Interface swaps in a minibinder against an alphaproteobacterial acyltransferase

The starting design is a 93-residue helical minibinder that rests mainly its second and third helices against an acyltransferase from Alphaproteobacteria.

Target sequence: MSPIARLVKWALATYFRLQGWSVEGQAPASRKFVVIAAPHTSNWDFVYFIGAADALHLNLSFMGKASLFRWPFAGIMRDLGGVPIDRSQSRDTVSVMAEEFSRRDEFMLTIAPEGTRGKARQWKTGFYNIALKAGVPMVCGMMDYRRKVVSLGEAIMASGDYEKDMVKLAAIYQSCSPKYPERATTFQG

Starting design: GEEEEADEEEAEVDRLYRRIRRLARRGEVPPLLWRTFAYFYRLYKEVRREEKKALAEGADDDEIHYIDGLRDMALVMLAFFTIAIRRAMARRQ

Modelled complex:
Amino acid sequence: MSPIARLVKWALATYFRLQGWSVEGQAPASRKFVVIAAPHTSNWDFVYFIGAADALHLNLSFMGKASLFRWPFAGIMRDLGGVPIDRSQSRDTVSVMAEEFSRRDEFMLTIAPEGTRGKARQWKTGFYNIALKAGVPMVCGMMDYRRKVVSLGEAIMASGDYEKDMVKLAAIYQSCSPKYPERATTFQG
Amino acid sequence: GEEEEADEEEAEVDRLYRRIRRLARRGEVPPLLWRTFAYFYRLYKEVRREEKKALAEGADDDEIHYIDGLRDMALVMLAFFTIAIRRAMARRQ
Repeated sequence: MSPIARLVKWALATYFRLQGWSVEGQAPASRKFVVIAAPHTSNWDFVYFIGAADALHLNLSFMGKASLFRWPFAGIMRDLGGVPIDRSQSRDTVSVMAEEFSRRDEFMLTIAPEGTRGKARQWKTGFYNIALKAGVPMVCGMMDYRRKVVSLGEAIMASGDYEKDMVKLAAIYQSCSPKYPERATTFQG
Repeated sequence: GEEEEADEEEAEVDRLYRRIRRLARRGEVPPLLWRTFAYFYRLYKEVRREEKKALAEGADDDEIHYIDGLRDMALVMLAFFTIAIRRAMARRQ
């Protein structure tokens, strides 16, 4: 890992701790899973979740725009867990990510299913379809701004019945306190 | 809205960069701190450019979400190095 990436991880971990945040829960035994990052109502949620990943000793990955994986930033993007995605290609993201799960011995893909900037009405389904196609668990990554805790919850296998699985997921996430509650996705019972 | 907030944020970051650059040109900023701050400023600008391009192209919300996360990371690093620069300057008085 490059020196600048090490500095970023140290800085984010330090910032996380100095802001009074802590972690709860444990990673599942599996080395391959999708981490659902929710509720996500602030640009800072990503920064805190990356800092929490360091505290939990997890090598989390995220999808990043391929154009950002160019010199001089390519090294830092990869070292922070970035996976380049080129959405201008005809291949869909679900299939591409499922293939990445099959190629790697360890892959912990973090997906924030809420839309950007408070516009989402419902969760996007990409996280679910990736987990289902790859045959990997979904782990609930929860941010609770009231308690200042990032936690890993129960690992759930996608059954193929999205609405049934969403009932379980909604119950878990309804207890979390987002930074901007007015931007959080409202679940339909 | 949020686009106006992001544009205002970028204007503030640009003003910060110019202020730190002036101090560095006067020799008041340790060279390593200046170079590292400038690296993250360039990253912030690149991420902002990609964000605007993605919005103009009608990119999916999840693509915008990851770009926004990278913007936030760059902002944290800029804030961190701004504090480090201020402390280094205070010790040299």

The binder's Tyr39, Phe40 and Leu43 on helix 2, with Met73, Val76, Met77, Phe80 and Phe81 on helix 3, cover a hydrophobic surface formed by the target's N-terminal helix and its Trp44, Val47 and Phe73. The rest of the site is more polar: binder Glu50 pairs with target Lys65, and the first half of helix 3 lies among target loops carrying His40, Asn43, Arg87 and Arg117. All structures and outcomes here are computed, with no laboratory measurement behind them. Each mutant is made from the best design so far and compared with it.

1. L43Y with F81L is predicted to leave the stability of the complex about the same. Tyr43 keeps the leucine's contact with target Phe73 and also reaches target Met77, while Leu81 lets go of target Leu7. The binder's own Met77 picks up that leucine, so gains and losses may cancel.

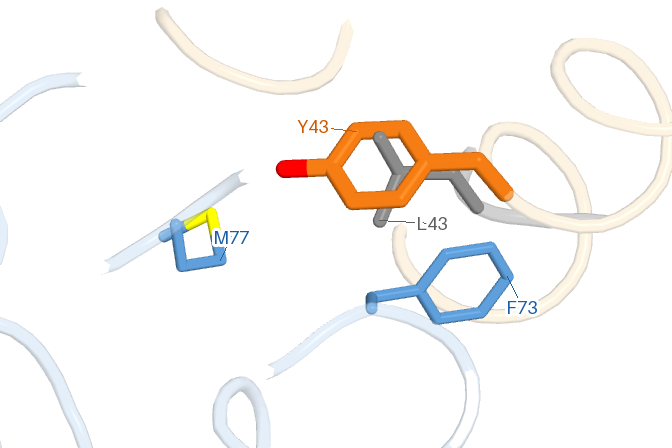
L43Y beside target Phe73 and Met77, with the old side chain in gray, the new one in orange and target residues in blue. Only one of the repeated predictions is pictured each time, with dashes for its possible hydrogen bonds; the text counts only contacts that most of the models share.

2. K53E has no appreciable predicted effect. Lysine and glutamate alike only graze target Lys65 from this spot on helix 2, probably too loosely for the charge reversal to matter.

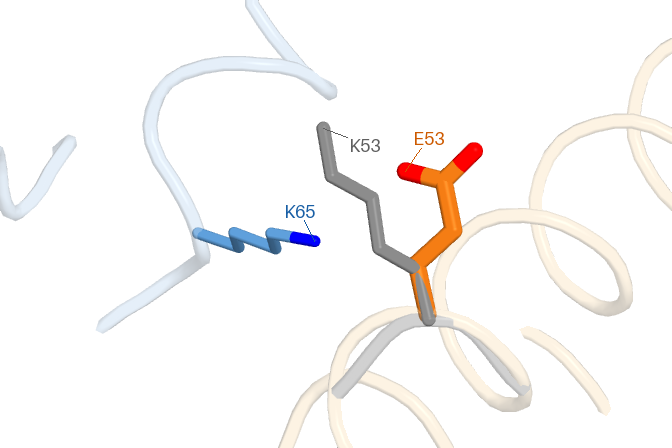
K53E near target Lys65.

3. D61Y with M77Y is predicted to destabilize the complex severely. Binder Asp61 starts at the fringe of target Gly115, Thr116 and Lys124, and binder Met77 fits against target Val8 and Ala11. The mutant cannot be placed reliably, so its contacts are unknown. A bulky ring could crowd either site, and neither swap can be singled out.

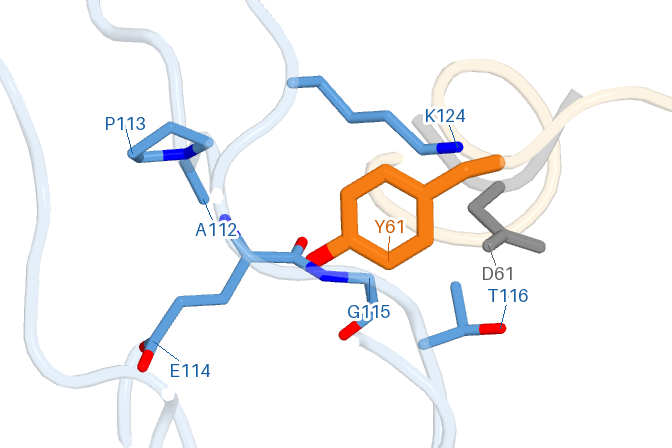
D61Y, with the mutant laid onto the earlier design's pose, near target Gly115, Thr116 and Lys124.

4. D68T comes out neutral in the prediction. This helix 3 position trades a salt bridge with target Arg117 for a hydrogen bond to target Asn43, which suggests that the salt bridge is replaceable.

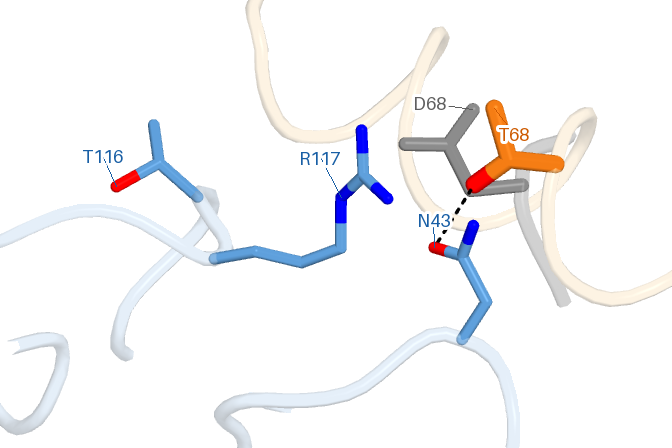
D68T among target Asn43, Thr116 and Arg117.

5. With T36S and D61G, predicted stability is essentially unchanged. Ser36 loses a marginal contact with target Leu7, and Gly61 stays at the edge of target Gly115, Thr116 and Lys124. The neighbouring binder Asp60 gains salt bridges to target Arg87 and Lys124, perhaps making up for the missing acid.

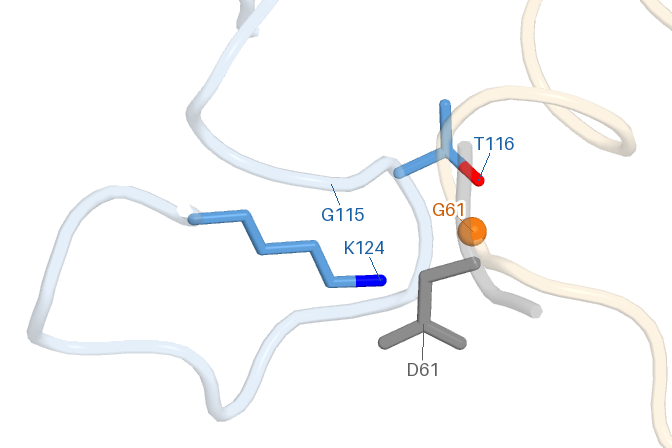
D61G beside target Gly115, Thr116 and Lys124.

6. E63D with M77S is predicted to destabilize the complex greatly. Before the swaps, binder Glu63 leans on target Arg87 and binder Met77 on target Val8 and Ala11; afterwards there is no trustworthy binding mode to inspect. As in mutant 3, the methionine is gone, which hints that its hydrophobic fit matters, but a second swap clouds both cases.

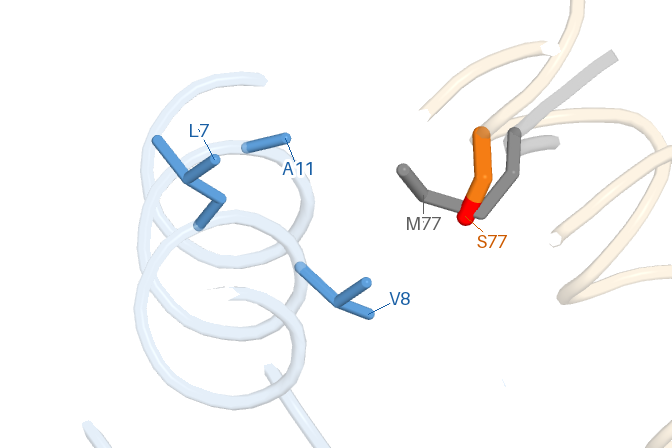
M77S facing target Leu7, Val8 and Ala11.

7. R71Y is predicted neither to stabilize nor to destabilize the complex. It removes a positive charge near target Arg117, and the tyrosine lies against target Thr116 and Arg117, hydrogen bonding to the latter. However, the binder shifts: its Tyr39 gains target Arg70 but leaves Ile4, and its Phe40 leaves target Ile4 and Val8. Those losses may offset the local gain.

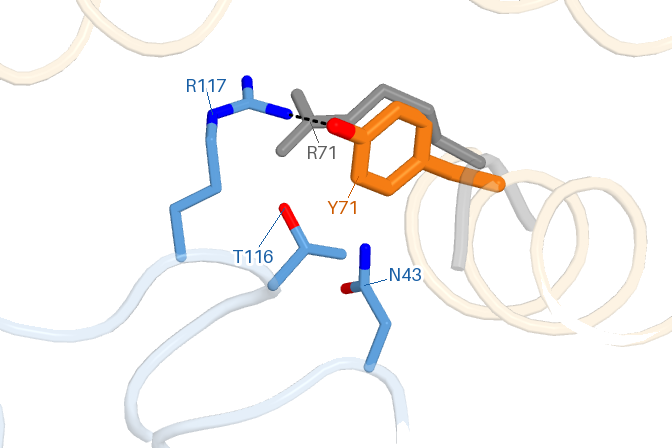
R71Y near target Asn43, Thr116 and Arg117, with the old binder laid onto the new pose.

8. F40T and M77E together are predicted to destabilize the complex. Thr40 no longer reaches target Ile4 and Val8, while Glu77 sits against target Val8 and Leu12, where the methionine met Val8 and Ala11. Losing an aromatic ring and pressing a carboxylate onto a hydrophobic helix are both plausible costs.

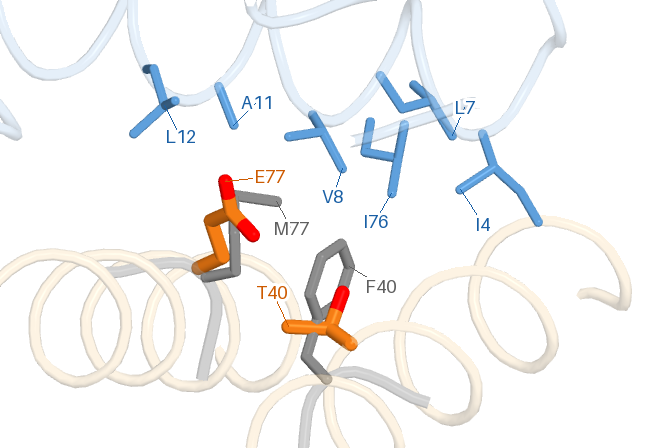
M77E and F40T with target Ile4, Val8, Ala11 and Leu12.

9. I67V makes little difference to predicted stability. The shorter side chain loses touch with target Lys65, and a backbone hydrogen bond between that lysine and binder Glu50 also goes. Neither seems essential, and the starting design remains the best design so far.

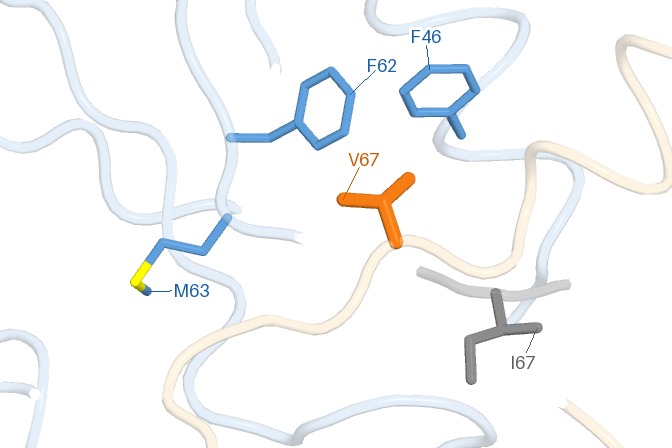
I67V near target Phe46, Phe62 and Met63, with the old binder laid onto the new pose.

10. D72Q is predicted to stabilize the complex strongly, and it is carried forward. In the middle of helix 3, the aspartate touches only target Asn43, whereas the glutamine also reaches target Trp44. A longer, neutral amide probably suits this border between polar and aromatic surface, where a charge would be costly to bury. Elsewhere, binder Tyr66 gains a main-chain hydrogen bond with target Lys65, binder Asp60 pairs with target Arg87, and binder Glu2 leaves target Arg117.

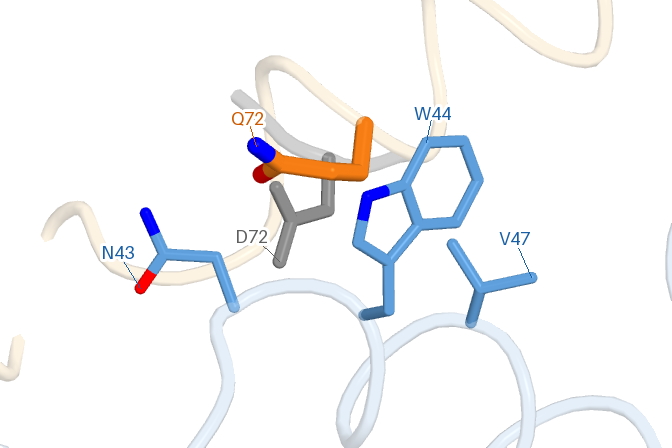
D72Q beside target Asn43, Trp44 and Val47.

11. On the Gln72 background, I67W leaves the modelled complex about as stable as before. The tryptophan keeps the contact with target Lys65 and adds target Leu68, but binder Glu50 loses its salt bridge to that lysine. Position 67 thus accepts a smaller or a larger hydrophobic residue without evident benefit.

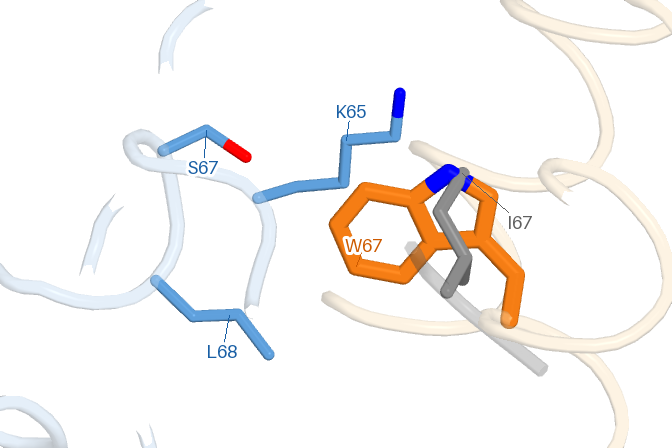
I67W against target Lys65, Ser67 and Leu68.

12. E50D is predicted to destabilize the complex sharply. From helix 2, Glu50 makes a salt bridge with target Lys65, hydrogen bonds to target Ser67 and touches target Leu68. Aspartate, one methylene shorter, keeps only the leucine and pairs with target Arg70 instead. Binder Tyr39 and Tyr66 also lose hydrogen bonds to the target backbone, so the cost may reflect a wider rearrangement around the displaced charge.

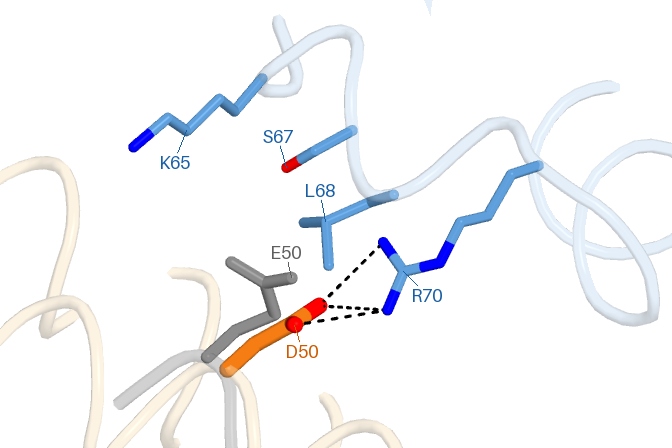
E50D among target Lys65, Ser67, Leu68 and Arg70.

13. For E63H, the prediction is a large destabilization. Glu63, early in helix 3, only brushes target Lys65 and Arg87, while the histidine settles against target Lys65 and Leu68. The acid may be useful between two positive residues even without close contact. Binder Tyr39 and Phe40 also come away from target Pro72 and Ile76 respectively, which could add to the cost.

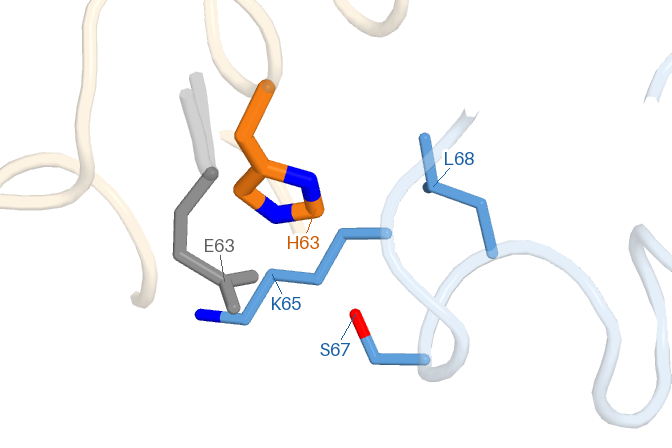
E63H near target Lys65, Ser67 and Leu68, with the old binder laid onto the new pose.

14. E2Q with D62L is predicted to destabilize the complex. On helix 1, position 2 exchanges a salt bridge with target Arg183 for simple contact with target Arg117. Leu62 touches target Met63 but gives up the aspartate's salt bridges to target Arg87 and Lys124. Lost charge pairing is the likely cause, though the share of each swap is unknown.

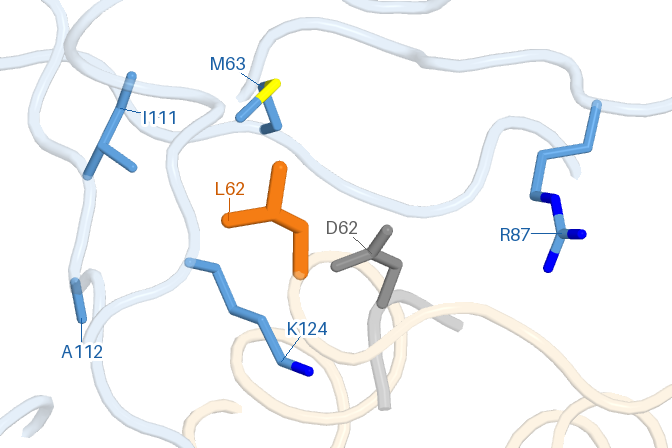
D62L with target Met63, Arg87 and Lys124.

15. D68K is predicted to stabilize the complex and joins D72Q in the best design so far. Asp68 hydrogen bonds to target His40, touches target Asn43 and pairs with target Arg117. The lysine gives these up and puts a positive charge near that arginine, so the local contacts do not explain the gain. New salt bridges from binder Glu2 to target Arg117 and from binder Glu50 to target Arg70 may contribute.

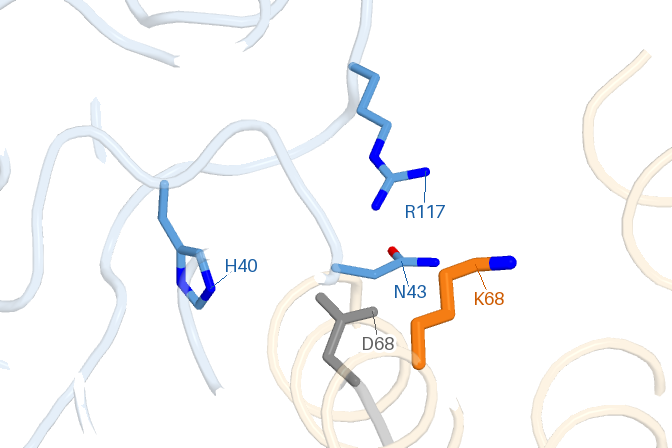
D68K among target His40, Asn43 and Arg117.

16. E50S with Y66Q leaves predicted stability roughly level. Ser50 keeps target Leu68 but loses the polar links to target Lys65, Ser67 and Arg70. Gln66 keeps target Phe62 but loses target Phe46 and a hydrogen bond to the backbone of target Thr110. Binder Glu63 now pairs with target Lys65, possibly compensating. Glutamate at 50 is therefore dispensable in this setting, and shortening alone is unlikely to explain mutant 12.

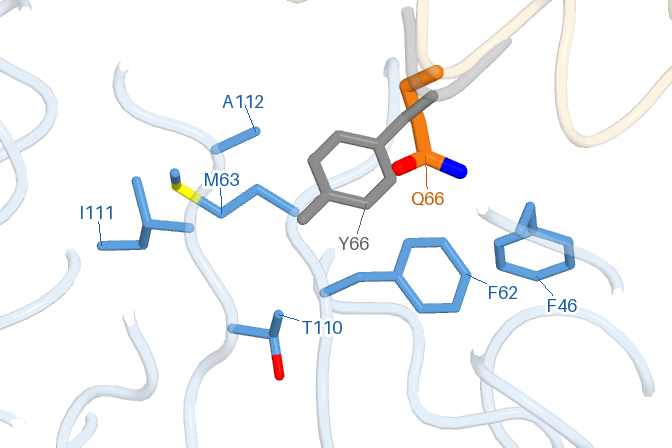
Y66Q beside target Phe46, Phe62 and Thr110.

17. E46F with Y66L is predicted to stabilize the complex, and both swaps are kept. On helix 2, binder Phe46 gives up the glutamate's salt bridge with target Arg70, stays on target Phe73 and adds target Leu68. Leu66 loses the hydrogen bond to the backbone of target Thr110 but still lies against the target's Phe46 and Phe62. Both swaps plausibly match hydrophobic surface better, although their contributions cannot be separated.

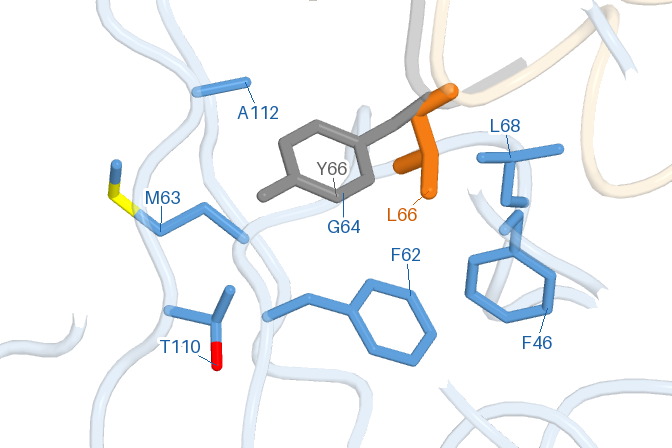
Y66L with target Phe46, Phe62, Leu68 and Thr110.

The best design overall carries E46F, Y66L, D68K and D72Q. It is predicted to form a far more stable complex than the starting design, and its interface is modelled with confidence.

Final design: GEEEEADEEEAEVDRLYRRIRRLARRGEVPPLLWRTFAYFYRLYKFVRREEKKALAEGADDDEIHLIKGLRQMALVMLAFFTIAIRRAMARRQ

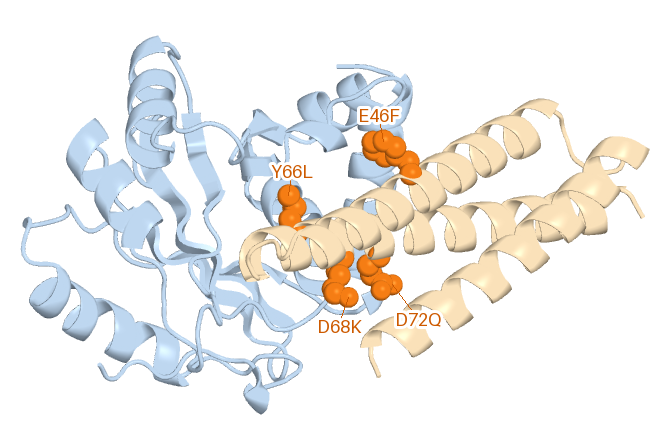
The whole final complex, with the target in pale blue, the binder in pale orange and the side chains that differ from the start as orange spheres.

Against this target, the predictions favor a broad hydrophobic face across helices 2 and 3. Binder Tyr39, Phe40, Met73, Val76, Met77, Phe80 and Phe81 cover the target's N-terminal helix. Binder Leu43 and Phe46 meet target Phe73, and binder Leu66 and Leu70 meet target Phe46. Methionine at binder position 77 and an aromatic ring at 40 look worth keeping, although the evidence comes from double swaps. The clearest single preference is for neutral glutamine over aspartate at 72, beside target Asn43 and Trp44.

Around that face, the predictions favor acids at binder positions 60, 62 and 63, facing target Arg87 and Lys124, and glutamate over aspartate at 50, facing target Lys65 and Ser67. Charge matching has limits as a guide, since lysine is preferred to aspartate at 68 despite the nearby target Arg117. Binder positions 53 and 67 tolerate the swaps tried. For predicted stability, avoid aspartate at 50 or 72 and histidine at 63, and be wary of removing the acids at 2 and 62 together or putting tyrosine, serine or glutamate at 77.